# Reshaping an antibody against a Clostridium Rho N-terminal domain protein

Target sequence: MYKLQKLNVIKIVDNENSKEKLILQGFEVIENTDGEAVKYNKLTVDKLKELAKEKGLENYSNMKKEELIAALKELDNAE

Starting antibody Fv: VH: EVQLVESGAEVVKPGASVKMSCKASGYDITKYGMHWIKQTPGQGLEWIGAIRFSNGKTSYTQKFKVKATLTSDKSSSTAYMQLSSLTSEDSAVYFCARIELGQGGAMAYWGQGTSVTVSS VL: DIVMTQSPASLTVSLGQRATISCRASKSVISQGVIYLHWYQQRPGQPPKLLIYLASRLASGVPARFNGSGSGTDFTLNIHPVEEEDAATYYCQHSEERPYTFGSGTKLEIK

Structure prediction before any mutation:
């Protein structure tokens, strides 16, 4: 099972073919078959700030990479 | 300015219950949870659990699941902790605390603490 | 639950010297390249105060003589030079998963 996101649209698919079709349409995998979240540490600071903005984090522009990753983890856990 | 103001000291008898409060101000409380920490003399600090103001959802350290009940009142910006069936082991200082986003669950803001004394 | 082991339980340090406090986690507190380890100072009669978050980042208003380091399971808080106001108990805490847990504390005395 894969969960994919484009902007504020989330889709859930259970096979590789459907996942790949959504990626071609601009969706990004945010959870894989094991429910594992996308690896934030693989993203650039600019991309992390973009995700933080989409999730409504305030003051994200002054955060360092590890602070952005920590904040996104906290928001993902609905803290 | 973020402030957490806790209710006053309690002296109670074994077997009773106590409910303490933590009033939050200076921020949008719906964006954060409230954490509770027990401190006993010589024992150090124990995380009890947390509650979210937005939806009332709770989580607890296993040892406190029966002892402690966390509630909140969004309209008064107040979180509550009730301790039941008190024994001398519950004599402690109880803190409320809030994290800061981006600090990874570090407790950035603390109340002044509520002292509970269970008299034998 | 992750067990946090601090050492020493207490130490006495001369004014101006270095205090070194160790914290060991029973399993790694790293997730996605971030180290979920924090340090607190508690003076008698006061709530704990956050000193260092994410292993090495100074909290607001904390002087640079406080330094946190380490990785994985082994962490160190250094205070240099030690000042009289540093007489306190110090705690490490992890937040990699719930429940959060604290070390048992290290009491620092100044001679």
């Amino acid at each position: 099972m894969y969960k994919l996101q484009k902007l504020n649209v989330i889709k859930i698919v259970d096979n590789e073919n459907s996942k790949e079709k959504l990626i071609l349409q601009g969706f990004e995998v945010i959870e894989n078959t094991d429910g594992e979240a996308v690896k934030y540490n693989k993203l650039t600071v600019d991309k992390l700030k973009e995700l933080a903005k989409e999730k409504g984090l305030e003051n994200y522009s002054n955060m360092k990479k590890e602070e952005l990753i920590a904040a996104l983890k906290e928001l993902d856990n609905a803290e | 300015e973020v402030q957490l103001v806790e209710s006053g000291a309690e002296v109670v008898k074994p077997g009773a219950s106590v409910k303490m409060s933590c009033k939050a101000s200076g921020y949008d409380i719906t964006k954060y949870g409230m954490h509770w920490i027990k401190q006993t003399p010589g024992q150090g600090l124990e995380w009890i659990g947390a509650i979210r103001f937005s939806n009332g959802k709770t989580s607890y350290t296993q040892k406190f699941k029966v002892k402690a009940t966390l509630t909140s009142d969004k309209s008064s910006s107040t979180a509550y902790m009730q301790l039941s069936s008190l024994t001398s082991e519950d004599s402690a200082v109880y803190f409320c605390a809030r994290i800061e986003l981006g600090q990874g669950g570090a407790m950035a803001y603390w109340g002044q603490g509520t002292s509970v004394t269970v008299s034998s | 639950d992750i067990v946090m082991t601090q050492s020493p339980a207490s130490l006495t340090v001369s004014l101006g010297q270095r205090a070194t406090i160790s914290c060991r986690a029973s399993k790694s507190v790293i997730s996605q390249g971030v180290i979920y380890l924090h340090w607190y100072q508690q003076r008698p009669g006061q709530p704990p105060k956050l000193l260092i978050y994410l292993a090495s980042r100074l909290a607001s208003g904390v002087p640079a003589r406080f330094n946190g380091s380490g990785s994985g399971t082994d962490f160190t808080l250094n205070i240099h030079p030690v000042e009289e106001e540093d007489a306190a108990t110090y705690y490490c805490q992890h937040s990699e998963e719930r429940p959060y847990t604290f070390g048992s504390g290290t009491k620092l005395e100044i001679k």

The target is a Rho termination factor N-terminal domain-containing protein from Clostridium. The site centres on a helix carrying E66, E67, A70, A71, K73, E74 and L75, flanked by K39 to N41, a loop containing L57 and E58, and the tail ending at E79. All structures and binding outcomes here are in silico predictions, not measurements.

Antibody residues are marked heavy or light, and unmarked residues belong to the target. Numbering is sequential along each chain. Each candidate is built on the best design so far, called the reference.

## Heavy CDR3 and the helix

Q: What do heavy L101Y, heavy G105A and heavy A106S do together?

A: Predicted affinity increases, and this becomes the reference. The tyrosine keeps leucine's contacts with L57, E74 and L75 and adds A71, plausibly covering more of this largely nonpolar patch. Heavy A105 loses the glycine's backbone hydrogen bond to E74, and heavy S106 makes no lasting contact. No single mutation can take the credit.

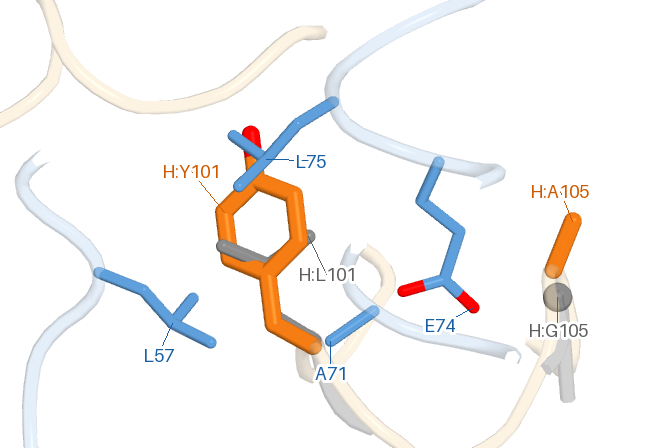
Heavy L101Y and heavy G105A, with old side chains in gray, new ones in orange, and target L57, A71, E74 and L75 in blue. Only one of the repeated predictions is pictured each time, with dashes for its possible hydrogen bonds; the description keeps to bonds found in a majority of the models.

Q: What about heavy G102F with light Y100F?

A: The pair is predicted to be beneficial and is carried forward. Where glycine only grazed the target, heavy F102 lies against L57, N59, Y60, M63, E67, L68 and A71. Burying that ring probably matters more than light F100 brushing E74, though neither mutation is tested alone.

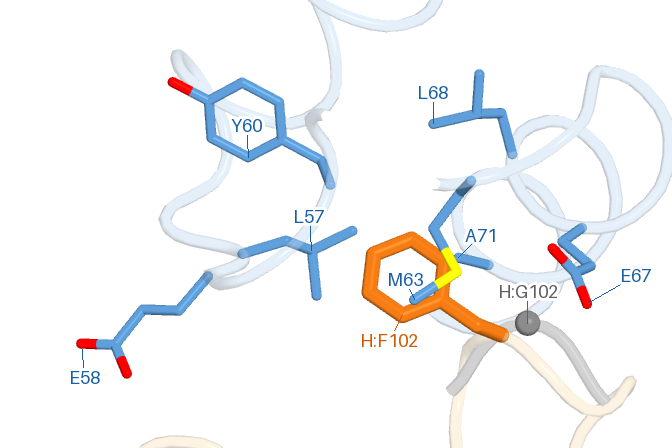
Heavy G102F among target L57, Y60, M63, E67, L68 and A71.

## Around K73, E74 and the tail

Q: How do light Y36S and light R98N fare?

A: They underperform in silico. Serine cannot match the tyrosine's coverage of A70 and K73, and asparagine trades a salt bridge with E74 for a hydrogen bond to N77. Either loss could contribute.

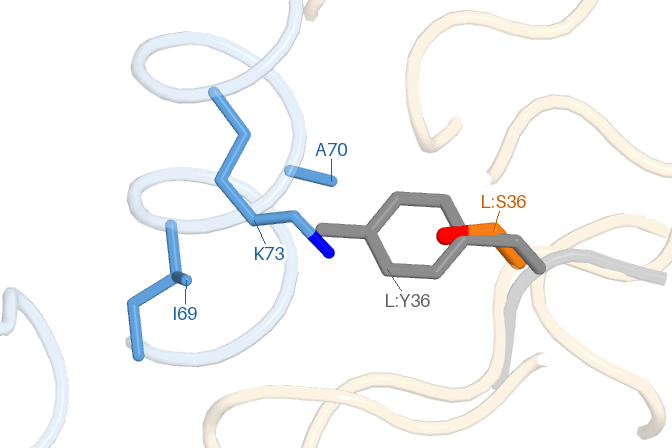
Light Y36S beside target I69, A70 and K73.

Q: What follows from heavy R52M, heavy K57H, heavy Y101W and light R98D?

A: Predicted affinity decreases sharply. The model cannot place this antibody reliably, so its new contacts are unknown. In the reference, heavy R52 and heavy K57 meet the tail, heavy Y101 covers the L57 patch, and light R98 pairs with E74, which an aspartate might repel.

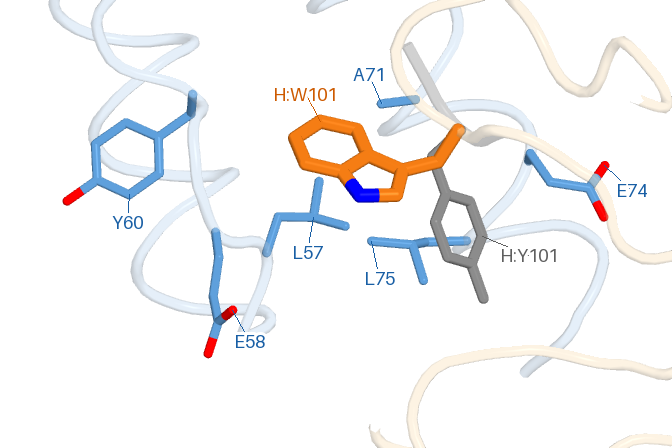
Heavy Y101W laid onto the reference pose, near target L57, A71, E74 and L75.

Q: And heavy K31N, heavy R52L, heavy K57W and light E96Q?

A: This set is expected to hurt badly. Two salt bridges disappear: heavy K31 with E58, and light E96 with K73. Heavy L52 still rests on A78, but heavy W57 only skims the tail, without lysine's hydrogen bond to the E79 backbone. Nonpolar bulk seems a poor exchange for these polar links.

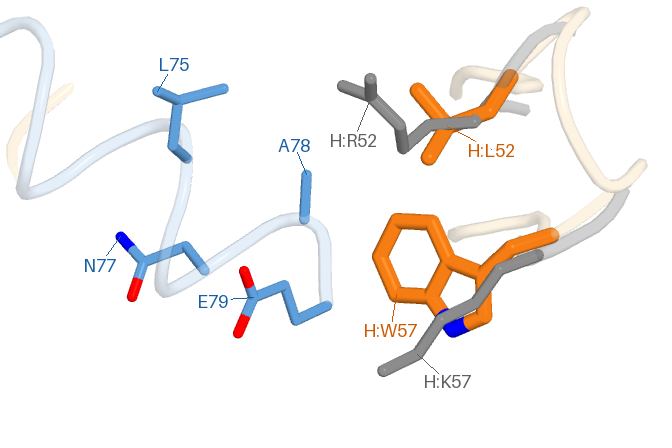
Heavy K57W and heavy R52L beside target N77, A78 and E79.

## The light chain's edge of the site

Q: What happens with heavy I99W, heavy A105K, light Q32Y and light Y53E?

A: They are predicted to be strongly deleterious, and no trustworthy pose emerges. Both heavy positions previously sat against E74, where larger residues may not fit. Light Q32 hydrogen-bonded to the Y40 and N41 backbone, and light Y53 to E67, an unfriendly neighbour for glutamate. The cause remains uncertain.

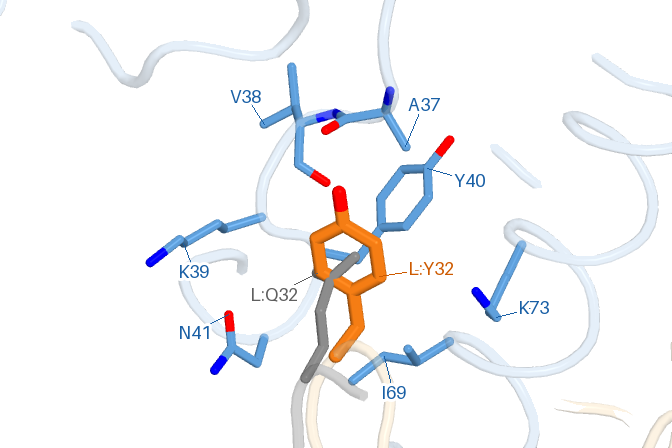
Light Q32Y laid onto the reference pose, near target K39, Y40 and N41.

Q: How does light Q32Y do alongside heavy R52F and light R57F?

A: The candidate underperforms by a wide margin in silico. Light Y32 reaches I69 and K73 but gives up glutamine's hydrogen bonds. Light F57 lies against K64, E66 and E67 without arginine's salt bridges, while heavy F52 retains contact with A78. Light E96 also loses its bridge to K73. Extra packing apparently fails to repay the lost polar contacts.

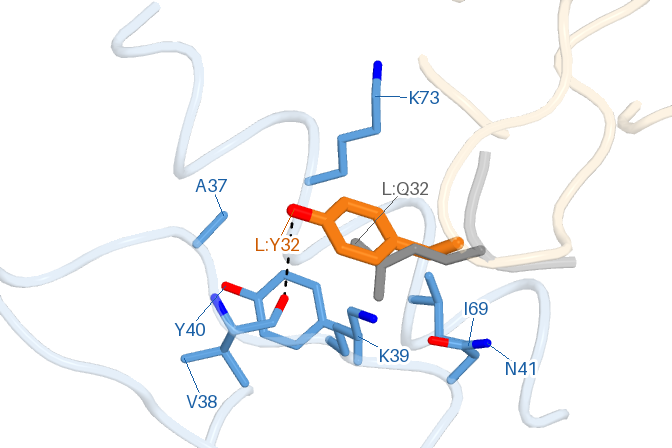
Light Q32Y with target K39, Y40, N41, I69 and K73.

## The surface around L57 and M63

Q: What is the effect of heavy F102I and light E96W?

A: They are predicted to diminish binding. Isoleucine keeps only N59 and M63 from phenylalanine's broad footprint. Light W96 gains contact with target N32 and retains a backbone hydrogen bond to K73, but cannot form the salt bridge.

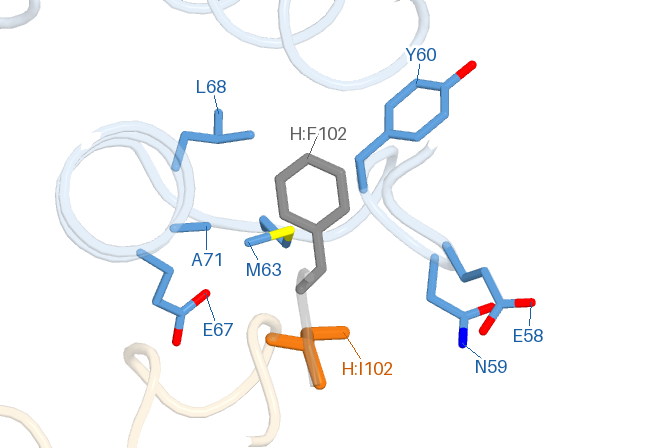
Heavy F102I near target N59, Y60, M63 and E67.

Q: What about heavy Y101P with heavy F102G?

A: Predicted affinity decreases. Proline holds L57 and A71 but lets go of E74 and L75, and glycine hardly reaches the surface the ring covered. Both positions shed contact without gaining any, which likely explains the drop.

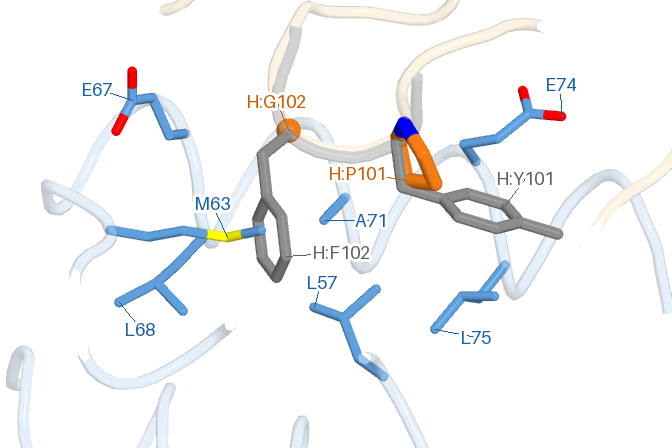
Heavy F102G and heavy Y101P with target L57, M63, A71, E74 and L75.

Q: And heavy Y101I with heavy F102G?

A: This pair is predicted to be roughly neutral, so the reference stands. Isoleucine preserves packing against L57, A71, E74 and L75. The pose shifts: the heavy G102 backbone bonds to E74, while heavy G33, heavy H35 and heavy I99 take over E79 from heavy K57. This arrangement appears to offset the missing ring.

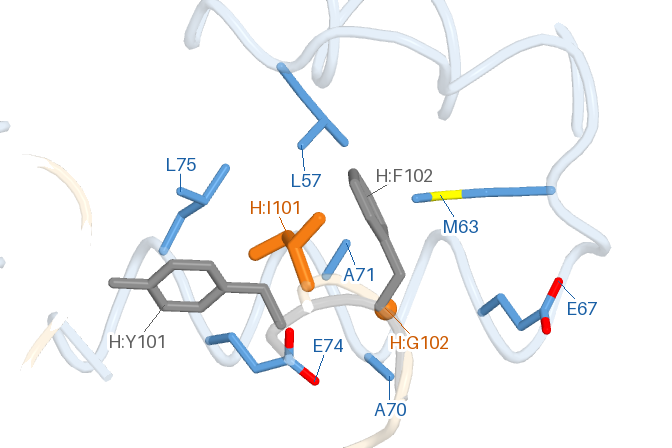
Heavy F102G and heavy Y101I, with the old binder laid onto the new pose, near target L57, A71, E74 and L75.

## Along E66, E67 and A70

Q: How do heavy G104F, light Y36V and light R57H perform?

A: They are expected to hurt severely, and the model finds no dependable pose. Phenylalanine may crowd A70, which glycine just touched. Valine could uncover A70 and K73, and mostly neutral histidine is unlikely to reproduce arginine's bridges to E66 and E67.

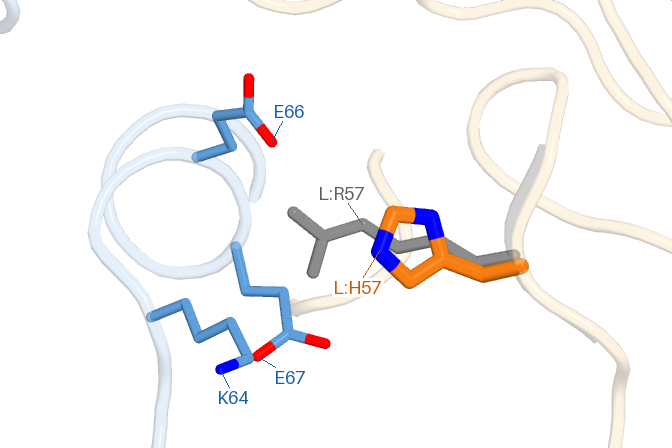
Light R57H laid onto the reference pose, beside target K64, E66 and E67.

Q: What do heavy Y101F and heavy G104V bring?

A: Predicted affinity falls steeply. Heavy F101 keeps tyrosine's packing partners but lacks its backbone hydrogen bond with A71. Heavy V104 now presses on E67 and A70, while heavy F102 loses L57 and Y60, and heavy K31 its salt bridge. The valine may displace the loop, although the contacts hardly explain so large a drop.

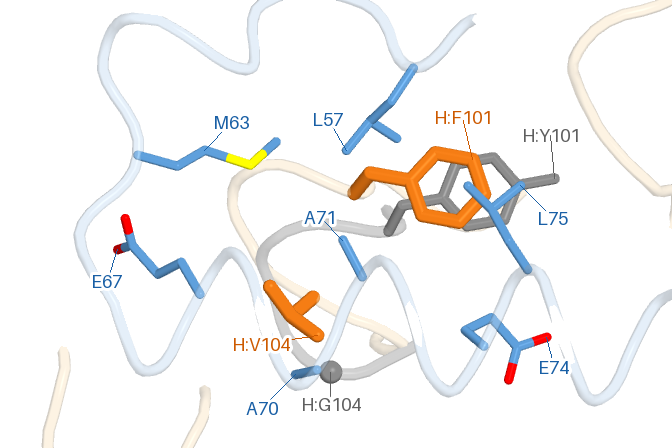
Heavy Y101F and heavy G104V with target L57, E67, A70, A71 and E74.

Q: What happens with light S31Q, light Y36Q and light R57G?

A: The trio is predicted to diminish binding greatly. Light Q31 gains a hydrogen bond to K73, but light Q36 only grazes A70 and K73, and light G57 abandons E66 and E67. The pose shifts, and heavy Y101 loses its bond to A71, suggesting that these light chain contacts help position the heavy loop.

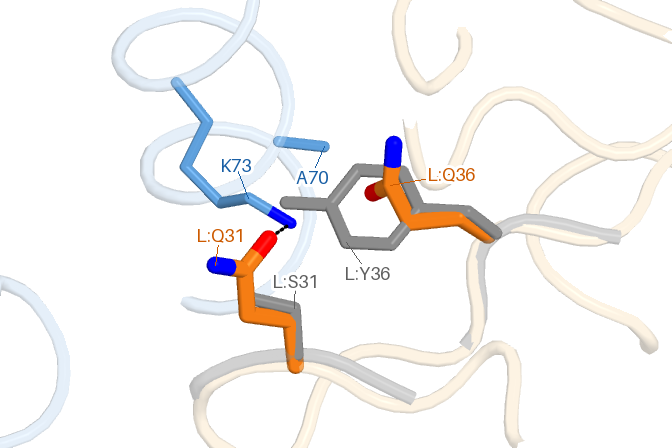
Light Y36Q and light S31Q, with the old binder laid onto the new pose, beside target A70 and K73.

Q: How about heavy F102L, light G33S, light R57D and light R98M?

A: The combination is predicted to be highly deleterious, with no reliable structure to inspect. Aspartate at light 57 would face E66 and E67, and methionine cannot maintain light R98's bridge to E74. Any effect of shrinking heavy F102, or enlarging light G33 near E66, is unresolved.

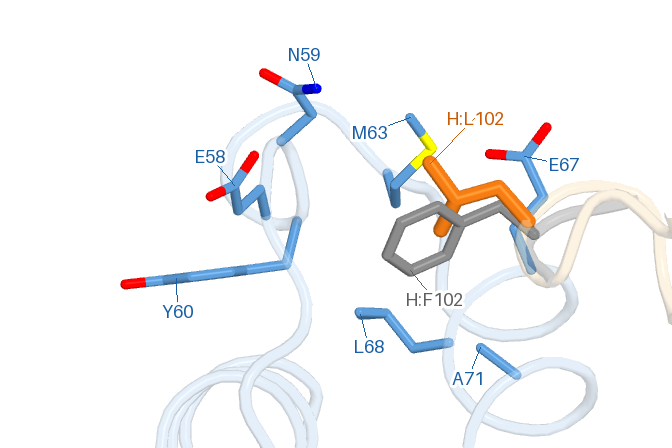
Heavy F102L laid onto the reference pose, among target N59, Y60, M63 and L68.

## Heavy CDR2 and CDR3 at the helix's end

Q: What follows from heavy R52G, heavy Y101I and heavy A105P?

A: They underperform heavily in silico. Heavy G52 leaves A78, yet heavy I101 and heavy P105 keep their predecessors' packing. Hydrogen bonds to the A71 and G56 backbones vanish, as does light R57's bridge to E67. Proline, which is rigid and lacks a backbone NH, may suit this loop poorly, but its effect is not isolated.

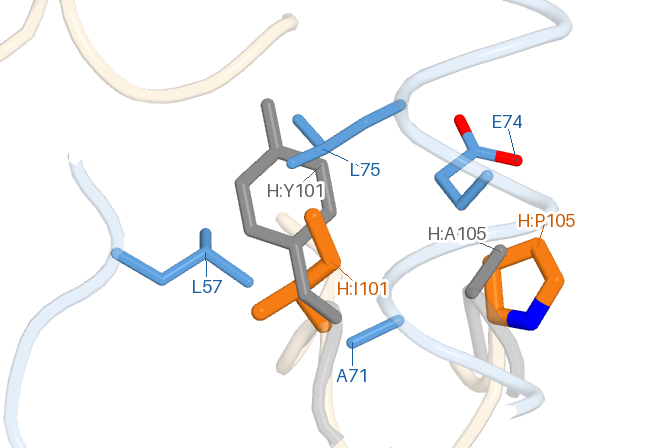
Heavy Y101I and heavy A105P with target L57, A71, E74 and L75.

Q: What do heavy R52N, heavy F102G, heavy Q103M and light S31D do?

A: They are predicted to boost binding and form the new reference. The pose shifts, and the backbones of heavy G102 and heavy M103 bond to E74, replacing the ring's packing. Light D31 turns a simple contact with K73 into a salt bridge. Heavy N52 barely reaches A78, while heavy G33, heavy H35 and heavy I99 again engage E79. The similar shift in the neutral candidate suggests that glycine at heavy 102 permits this arrangement, though the heavy Y101P candidate shows it is no guarantee.

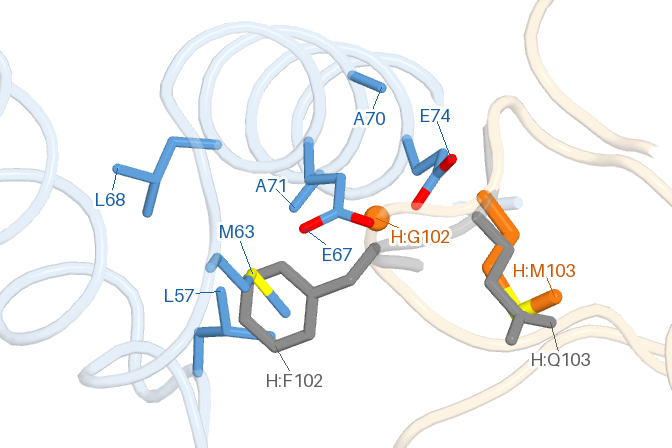
Heavy F102G and heavy Q103M near target M63, E67, A70, A71 and E74.

## The whole interface

This last candidate is the best overall and far outperforms the start in silico. It carries heavy R52N, L101Y, Q103M, G105A and A106S, plus light S31D and Y100F. Heavy 102 is glycine again.

Final design: VH: EVQLVESGAEVVKPGASVKMSCKASGYDITKYGMHWIKQTPGQGLEWIGAINFSNGKTSYTQKFKVKATLTSDKSSSTAYMQLSSLTSEDSAVYFCARIEYGMGASMAYWGQGTSVTVSS VL: DIVMTQSPASLTVSLGQRATISCRASKSVIDQGVIYLHWYQQRPGQPPKLLIYLASRLASGVPARFNGSGSGTDFTLNIHPVEEEDAATYYCQHSEERPFTFGSGTKLEIK

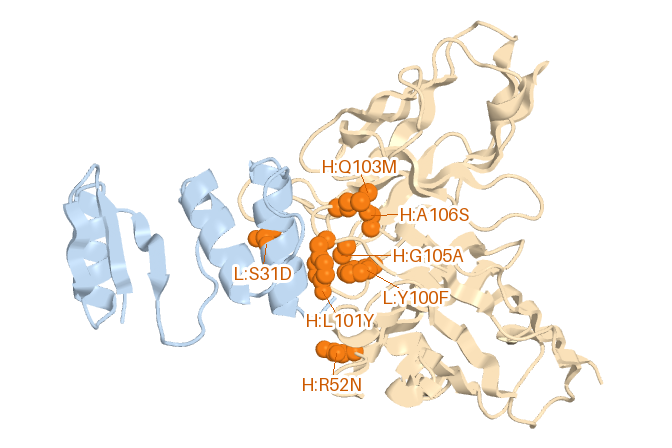
The final complex, with the target in pale blue, the binder in pale orange and side chains that differ from the start as orange spheres.

The predictions favor a substantial hydrophobic side chain at heavy 101, with tyrosine best supported, against L57 and L75. Beside it, the backbone of heavy 102 to 105 hydrogen-bonds to E74, with glycines at heavy 102 and 104. Phenylalanine at heavy 102 offers an alternative based on packing.

Around that core, they favor complementary charges: heavy K31 for E58, light R57 for E66 and E67, light R98 for E74 or E79, and a light chain acid for K73. Light Y36 supplies a ring over A70 and K73, and light Q32 an amide for the Y40 and N41 backbone.

Candidates that replace light R57, R98, Y36 or Q32, enlarge heavy G104, or put proline at heavy 101 or 105 all have lower predicted affinity. Those changes look best avoided, although each appears only in combination with others.